Designing an antibody Fv against an orphan protein from Alteromonadales

The target is an orphan protein from Alteromonadales, possibly just one domain of it.

Target sequence: MNLLVSEKCASELKKDNSKITLYEVSQLLQTLEPKTFKSRPDVKKVQDSEQEIYVLKYKSMRMFFTFSKDEDLVLMSTSYN

Starting Fv: VH: EVQLQESGAELMKPGASVKISCKATGYPVKYNVMEWIKQRPGHSLEWIGEILPVLDMIYYNEKVKGKVTFTADASSNTAYMQLSSLTSEDSAVYYCARNPWGRGYWGQGTTLTVSS VL: DIELTQSPATLSVTPGDSVSLSCRASQSVGNNLHWYQQKSHESPRLLIKYATQLVSGIPSRFSGSGSGTDFTLSINSVETEDFGVYFCQQKKTPQSTFGGGTKLDIK

Computed backbone of the complex, before any changes:
């Protein structure tokens, strides 16, 4: 399983603009497994998307992701509320 | 199949520098955490640090800050650990590893001997 | 740094015995505690991840329990291939640490 991240998304994650550390993000992403992630209480399917997109909620951050056919973790975007 | 292949044993003099490599097959190093672990003979495992290249995330054990440098090369799919200012305390087996993801993966270990 | 204290340091048993190995953290690591086995002249291998999750390919006689500060690795009916050293590791903080190890010896 690989973490696929655009350069733009990677740049956004590296900014020290929140109470959430980069280490916390890396640890959370490592817990996502292609066969079991859907049953997690902190993961929800994004409704009405044409792609199988999921959101992982952690503190004030939402991480939007999917798994590819090769079971790679694709981090699509992040947002803060 | 995921495999981690480390560079061969090194015999070094005090004060020198050495660069240990860890070539991954079965996944790209750029997108995955790689940790480095030291084990002196008869001692426990000692965490040296970790790197996640795509995020420029690098953490070192505070006890080795200034002695160790991690890098990775996406084109050769290889992670590196450089040790500087070698002393006899650096004589150990060094592992690269990818844990706890999947089944856990460890290199075969690189033996470093520092003697005059 | 979070100190991990493993006990006992050495445990001598006969094949067929059931054993429990302790790992205690100086502060809570949640479930971010992992167990490894190292046989003589080999690289360590991961047995249990996140305190309780048995790794694929590891025999079911191995199990993990605990959370926070107190963790246990259990081996039900030890086999001769199980002798070696067992380590715990916490990855709760960016300063990861290993325990001192428990050596499982044949009696």
């Amino acid at each position: 399983m690989n973490l696929l991240v655009s350069e733009k998304c990677a740049s956004e994650l590296k900014k020290d603009n929140s109470k959430i550390t980069l280490y916390e993000v890396s640890q959370l992403l490592q817990t996502l497994e292609p066969k079991t992630f859907k049953s997690r209480p902190d993961v929800k399917k994004v409704q009405d998307s044409e792609q199988e997109i999921y959101v992982l909620k952690y503190k004030s951050m939402r991480m939007f992701f999917t798994f590819s056919k090769d079971e790679d973790l694709v981090l699509m975007s992040t947002s803060y509320n | 199949e995921v495999q981690l292949q480390e560079s061969g044993a090194e015999l070094m003099k005090p004060g020198a520098s050495v660069k240990i490599s860890c070539k991954a097959t079965g996944y790209p190093v750029k997108y995955n955490v790689m940790e480095w672990i030291k084990q002196r003979p008869g001692h426990s495992l000692e965490w040296i640090g970790e790197i996640l290249p795509v995020l420029d995330m690098i953490y070192y054990n505070e006890k080795v800050k200034g002695k160790v440098t991690f890098t990775a090369d996406a084109s050769s799919n290889t992670a590196y650990m450089q040790l500087s200012s070698l002393t006899s305390e650096d004589s150990a087996v060094y592992y690269c590893a990818r844990n706890p993801w999947g089944r856990g993966y460890w290199g075969q270990g690189t033996t470093l001997t520092v003697s005059s | 740094d979070i100190e991990l204290t493993q006990s006992p340091a050495t445990l001598s048993v006969t094949p067929g015995d059931s054993v429990s190995l302790s790992c205690r953290a100086s502060q809570s690591v949640g479930n971010n505690l992992h167990w490894y086995q190292q046989k003589s002249h080999e690289s360590p291998r991961l047995l249990i991840k996140y305190a309780t999750q048995l790794v694929s390919g590891i025999p079911s006689r191995f199990s993990g329990s605990g959370s926070g500060t107190d963790f246990t690795l259990s081996i039900n009916s030890v086999e001769t291939e199980d002798f070696g050293v067992y380590f715990c590791q916490q990855k709760k903080t960016p300063q990861s640490t290993f325990g001192g190890g428990t050596k499982l010896d044949i009696k």

The target's site includes an N-terminal stretch from Met1 to Val5, helical residues including Lys14, Tyr23 and Gln30, and a loop carrying Leu32 and Glu33. Numbering is sequential along each chain, not by an antibody scheme. All structures and binding effects here are a model's plausible estimates, not measurements. Each step is compared with the reference, the best design so far, initially the starting Fv.

Step 1. What do heavy-chain L55Y and light-chain Y50R do? Result: They are predicted to impair binding. In the reference, heavy-chain Leu55 rests against target Ala10 and Leu13, and light-chain Tyr50 against target Thr31. The variant cannot be placed reliably, so the effects of added bulk and charge remain unclear.

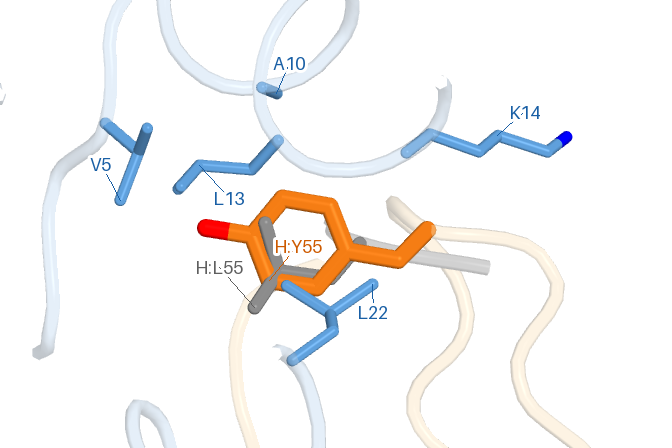
Heavy-chain L55Y near target Ala10 and Leu13, with the old side chain gray, the new one orange and target residues blue. Throughout, dashed lines are the polar contacts of just the one model drawn; the text goes by what most predictions agree on, which may be fewer bonds.

Step 2. How do heavy-chain D56Y and Y59D fare? Result: The variant is predicted to bind worse. In CDR-H2, Asp56 forms a salt bridge with target Lys14, while Tyr59 lies against target Tyr23 and hydrogen-bonds to its backbone. The swaps remove the charge from one position and the ring from the other, and no dependable pose emerges.

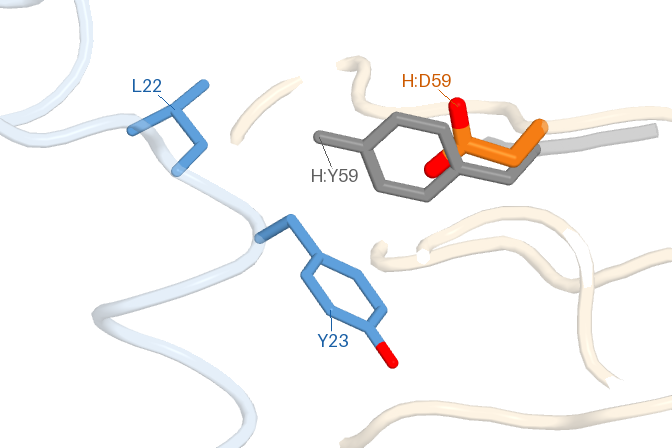
Heavy-chain Y59D with target Leu22 and Tyr23.

Step 3. What about heavy-chain Y59R with R98K? Result: This pair is inferior by the score. It replaces the ring beside target Tyr23 and shortens the CDR-H3 side chain that hydrogen-bonds to the backbone of target Met1. The modelled complex is too uncertain to show new contacts.

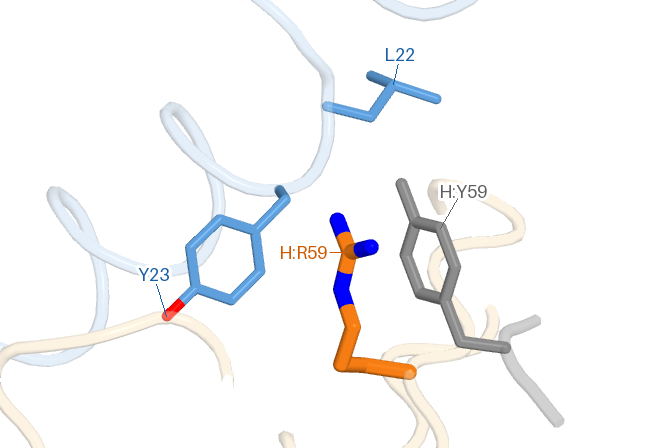
Heavy-chain Y59R with target Leu22 and Tyr23.

Step 4. What happens with heavy-chain D56T and N99S? Result: Predicted binding is about unchanged, and the reference stays. Thr56 trades the salt bridge with target Lys14 for a hydrogen bond, while Ser99, like the asparagine, only grazes target Gln30. Heavy-chain Asn32 and Arg98 lose hydrogen bonds to target Asn2 and Met1. The salt bridge appears dispensable here.

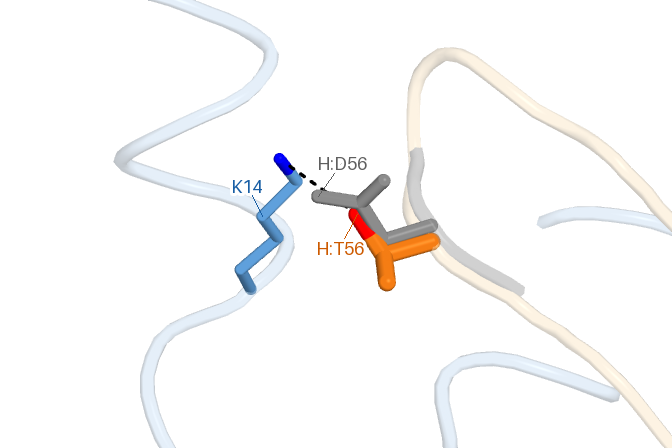
Heavy-chain D56T with target Lys14.

Step 5. How do heavy-chain D56W and light-chain Y50W compare? Result: They are level with the reference by the score and are not kept. Heavy-chain Trp56 lies against target Ala10 and Lys14, perhaps offsetting the lost salt bridge with nonpolar contact. In CDR-L2, tryptophan covers target Thr31 as tyrosine did.

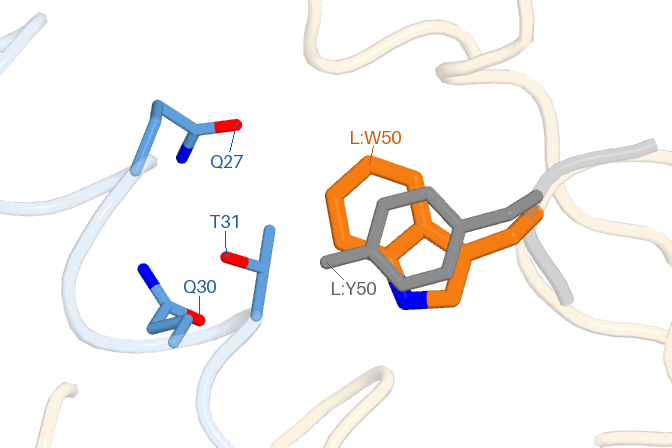
Light-chain Y50W with target Gln27, Gln30 and Thr31.

Step 6. What follows from heavy-chain L52F and D56E? Result: They are predicted to improve binding, giving a new reference. Leu52 only brushed target Leu3 and Ser26, whereas Phe52 presses against both and reaches Leu29, plausibly filling a largely hydrophobic space. Glu56 keeps the salt bridge to target Lys14. Neighbouring contacts shift too, including loss of the bond from heavy-chain Asn32 to target Asn2, and neither swap can be credited alone.

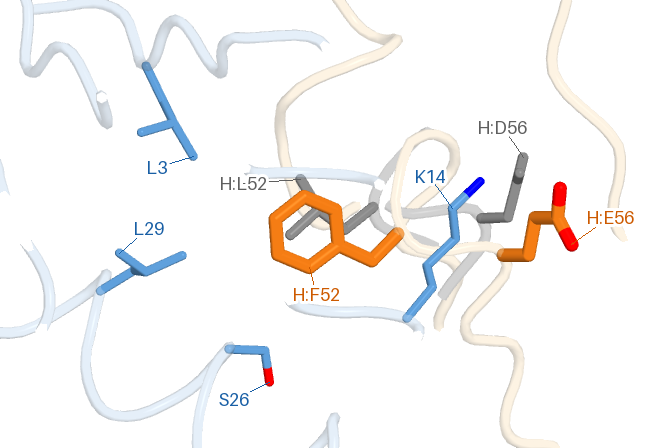
Heavy-chain L52F and D56E with target Leu3, Lys14, Ser26 and Leu29.

Step 7. What do heavy-chain P100Q and light-chain K91R do? Result: The design is predicted to bind far better and becomes the reference. In CDR-H3, Pro100 hardly met target Gln30, but glutamine rests against it and offers an amide for hydrogen bonding. Light-chain Arg91 retains the backbone hydrogen bond to target Tyr23. Heavy-chain Tyr31 gains a backbone-to-backbone bond with target Leu3, and heavy-chain Asn32 regains its bond to target Asn2, so the benefit may extend beyond the swapped positions.

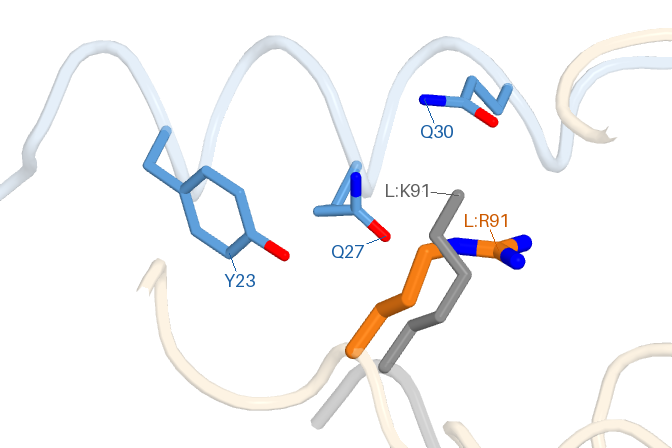
Light-chain K91R with target Tyr23, Gln27 and Gln30.

Step 8. How do heavy-chain W101F and light-chain P94R fare? Result: They are predicted to impair binding severely. Heavy-chain Trp101 nestles among target Met1, Leu3, Leu29, Gln30 and Leu73, and light-chain Pro94 sits against target Tyr23. A smaller ring might underfill that mostly hydrophobic patch, and arginine lacks proline's rigidity, but there is no trustworthy pose to check.

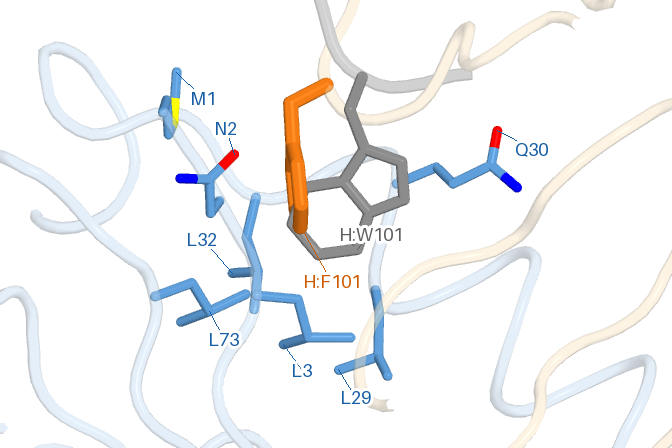
Heavy-chain W101F with target Met1, Leu3, Leu29, Gln30 and Leu73.

Step 9. What about heavy-chain L55I and R98T? Result: The variant is predicted to bind worse. Leu55 now contacts target Leu3 and Leu22, while the differently branched isoleucine keeps only Leu22. Thr98 gives up arginine's faint contact with target Met1 and Asn2. Heavy-chain Trp101 also loses target Leu3, despite gaining a bond to the Leu29 backbone, so poorer coverage of Leu3 may contribute.

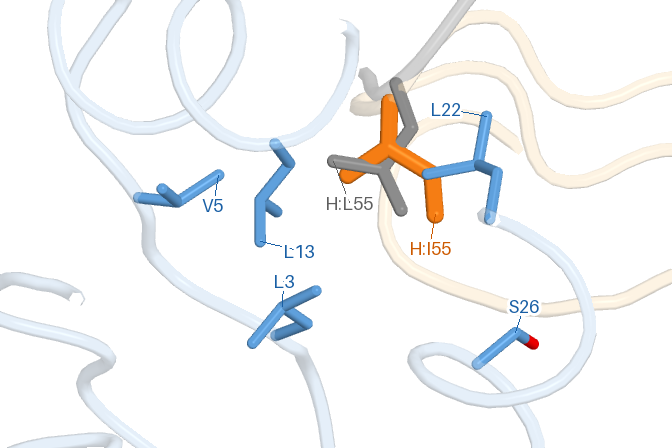
Heavy-chain L55I with target Leu3 and Leu22.

Step 10. What happens with heavy-chain Y27F and light-chain P94F? Result: The pair is far inferior by the score. Heavy-chain Phe27 still just grazes target Asn2, light-chain Phe94 still meets target Tyr23, and two hydrogen bonds appear elsewhere. These contacts do not explain the drop, though proline may help shape CDR-L3.

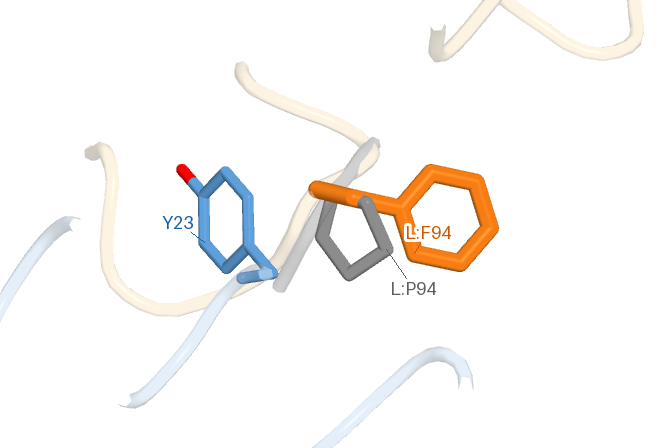
Light-chain P94F with target Tyr23.

Step 11. How do heavy-chain P28G and light-chain K92E compare? Result: They are superior by the score and are carried forward. In CDR-H1, Pro28 leaned on target Asn2, whereas Gly28 hydrogen-bonds to it through the backbone. Glycine's flexibility and free backbone NH may allow this. Light-chain position 92 stays marginal to target Tyr23 despite the charge reversal, and heavy-chain Trp101 gains a bond to the backbone of target Leu29.

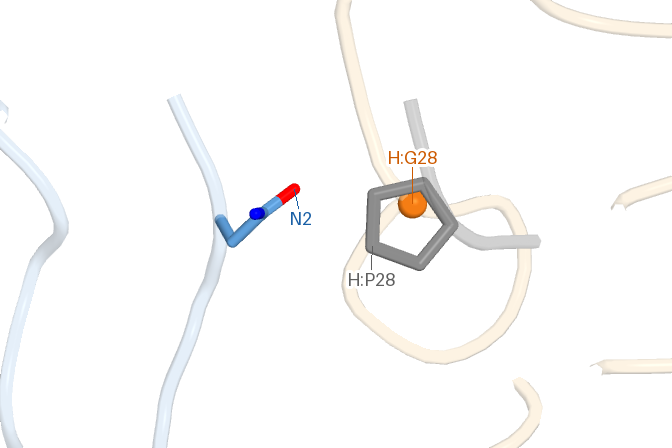
Heavy-chain P28G with target Asn2.

Step 12. What follows from heavy-chain G28L and F52L? Result: They are predicted to impair binding. Leu28 replaces the backbone bond to target Asn2 with simple packing, and Leu52 scarcely reaches target Leu3, which phenylalanine covered. Heavy-chain Trp101 loses its bonds to the backbone of target Leu29 and Leu32. Contacts gained with target Ala10 and Gln27 apparently do not compensate.

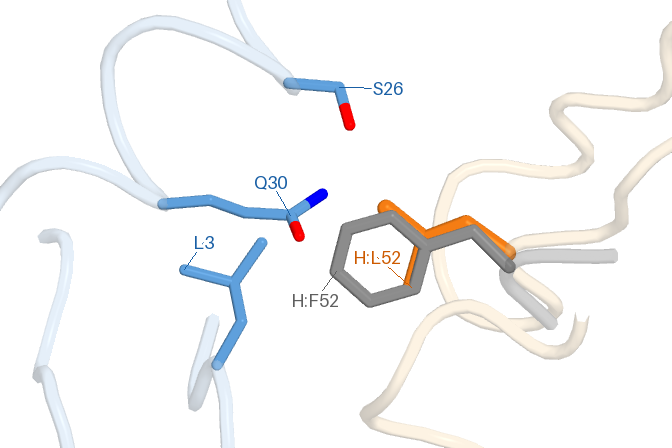
Heavy-chain F52L with target Leu3, Ser26 and Gln30.

Step 13. What do light-chain Y50L and P94L do? Result: The design is predicted to bind far worse. The leucines still meet target Thr31 and Tyr23, respectively, although heavy-chain Met57 loses target Tyr23. The contacts explain little of so large a decline, but all three variants replacing light-chain Pro94 have fared much worse.

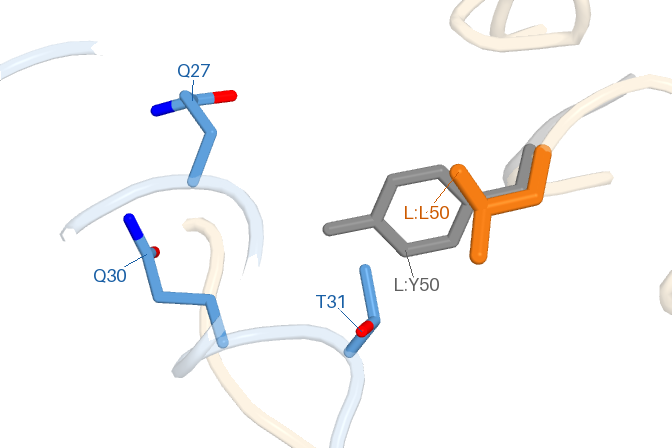
Light-chain Y50L with target Gln27, Gln30 and Thr31.

Step 14. How do heavy-chain G28P and M57L fare? Result: They are inferior by the score. Restoring proline removes the backbone bond to target Asn2. The long, flexible Met57 spans target Leu22, Tyr23 and Ser26, while leucine reaches only Leu22. Heavy-chain Gln100 gains hydrogen bonds, but heavy-chain Trp101 again loses two to the target backbone. Either swap could be responsible.

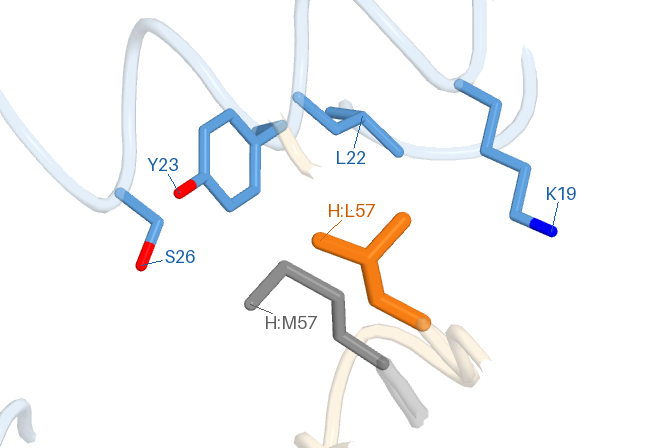
Heavy-chain M57L with target Leu22, Tyr23 and Ser26.

Step 15. What about heavy-chain G28A and light-chain Y50D? Result: They are predicted to impair binding greatly. Heavy-chain Ala28 preserves the backbone bond to target Asn2, but light-chain Asp50 loses Thr31 and finds no lasting target contact. Replacing that broad ring with a short, charged group seems the likelier cause, although it is not tested alone.

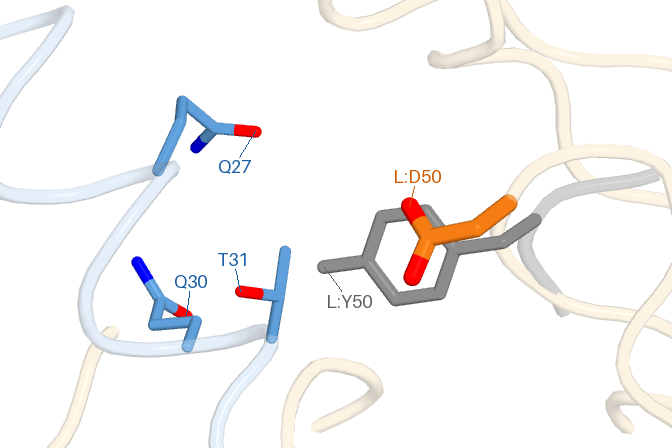
Light-chain Y50D with target Gln27, Gln30 and Thr31.

Step 16. What happens with heavy-chain Y59G and light-chain K49V? Result: The variant is predicted to bind much worse. Heavy-chain Gly59 has no side chain to lay against target Tyr23. In the light-chain framework, valine cannot reproduce the salt bridge from Lys49 to target Glu33. Neither new residue engages the target steadily, and both losses may matter.

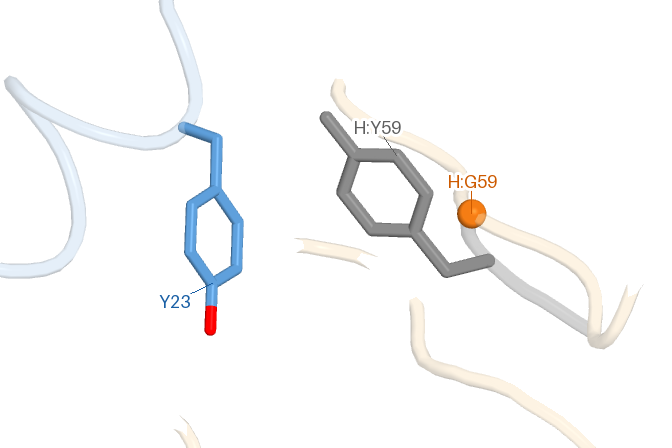
Heavy-chain Y59G with target Tyr23.

Step 17. How do heavy-chain Y27I and E56D compare? Result: They are predicted to improve binding and are kept. Ile27 lightly brushes target Met1 as well as Asn2, which tyrosine already grazed. Asp56 maintains glutamate's packing and salt bridge with target Lys14. These small contact changes do not clearly account for the gain.

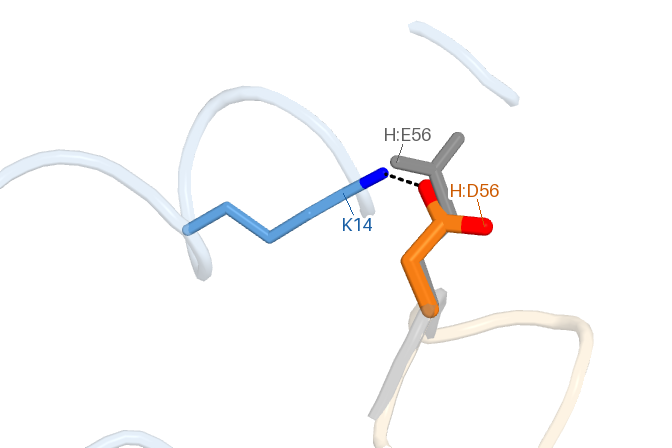
Heavy-chain E56D with target Lys14.

The design from step 17 is the best overall. It has a confidently modelled interface and is predicted to bind far better than the start. It carries heavy-chain Y27I, P28G, L52F and P100Q and light-chain K91R and K92E, with heavy-chain position 56 back at aspartate.

Final Fv: VH: EVQLQESGAELMKPGASVKISCKATGIGVKYNVMEWIKQRPGHSLEWIGEIFPVLDMIYYNEKVKGKVTFTADASSNTAYMQLSSLTSEDSAVYYCARNQWGRGYWGQGTTLTVSS VL: DIELTQSPATLSVTPGDSVSLSCRASQSVGNNLHWYQQKSHESPRLLIKYATQLVSGIPSRFSGSGSGTDFTLSINSVETEDFGVYFCQQRETPQSTFGGGTKLDIK

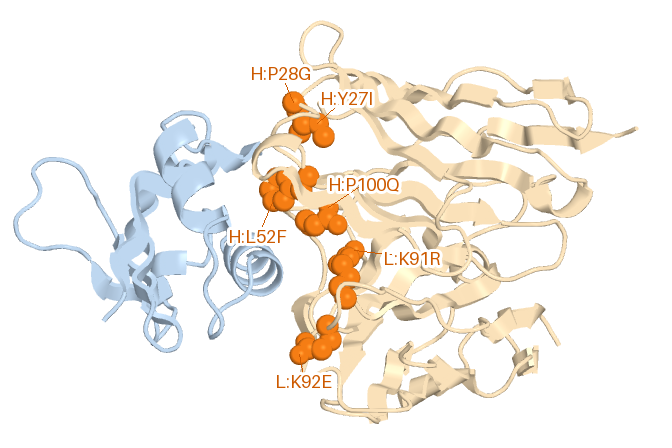
The final complex, with the target pale blue, the binder pale orange and side chains that differ from the start as orange spheres.

What does this target want from a binder? Because swaps came in pairs, single-position preferences are inferences. The predictions favor hydrophobic cover for target Leu3 and its neighbours from heavy-chain Tyr31, Phe52, Leu55 and Trp101, with the tryptophan also hydrogen-bonding to the target backbone. They favor heavy-chain Gly28 and Asn32 bonding to target Asn2, and a glutamine at heavy-chain position 100 against target Gln30.

Around target Tyr23, the favored residues are heavy-chain Met57 and Tyr59 and light-chain Pro94, with backbone bonds from light-chain Arg91 and Thr93. Target Thr31 appears to suit an aromatic at light-chain position 50, and target Glu33 pairs with light-chain Lys49. The best designs place an acid at heavy-chain position 56 opposite target Lys14, though threonine and tryptophan seem tolerated.

The predictions argue against replacing light-chain Pro94 or heavy-chain Tyr59, shrinking heavy-chain Phe52 or Trp101, putting leucine or proline at heavy-chain position 28, and removing the aromatic ring at light-chain position 50.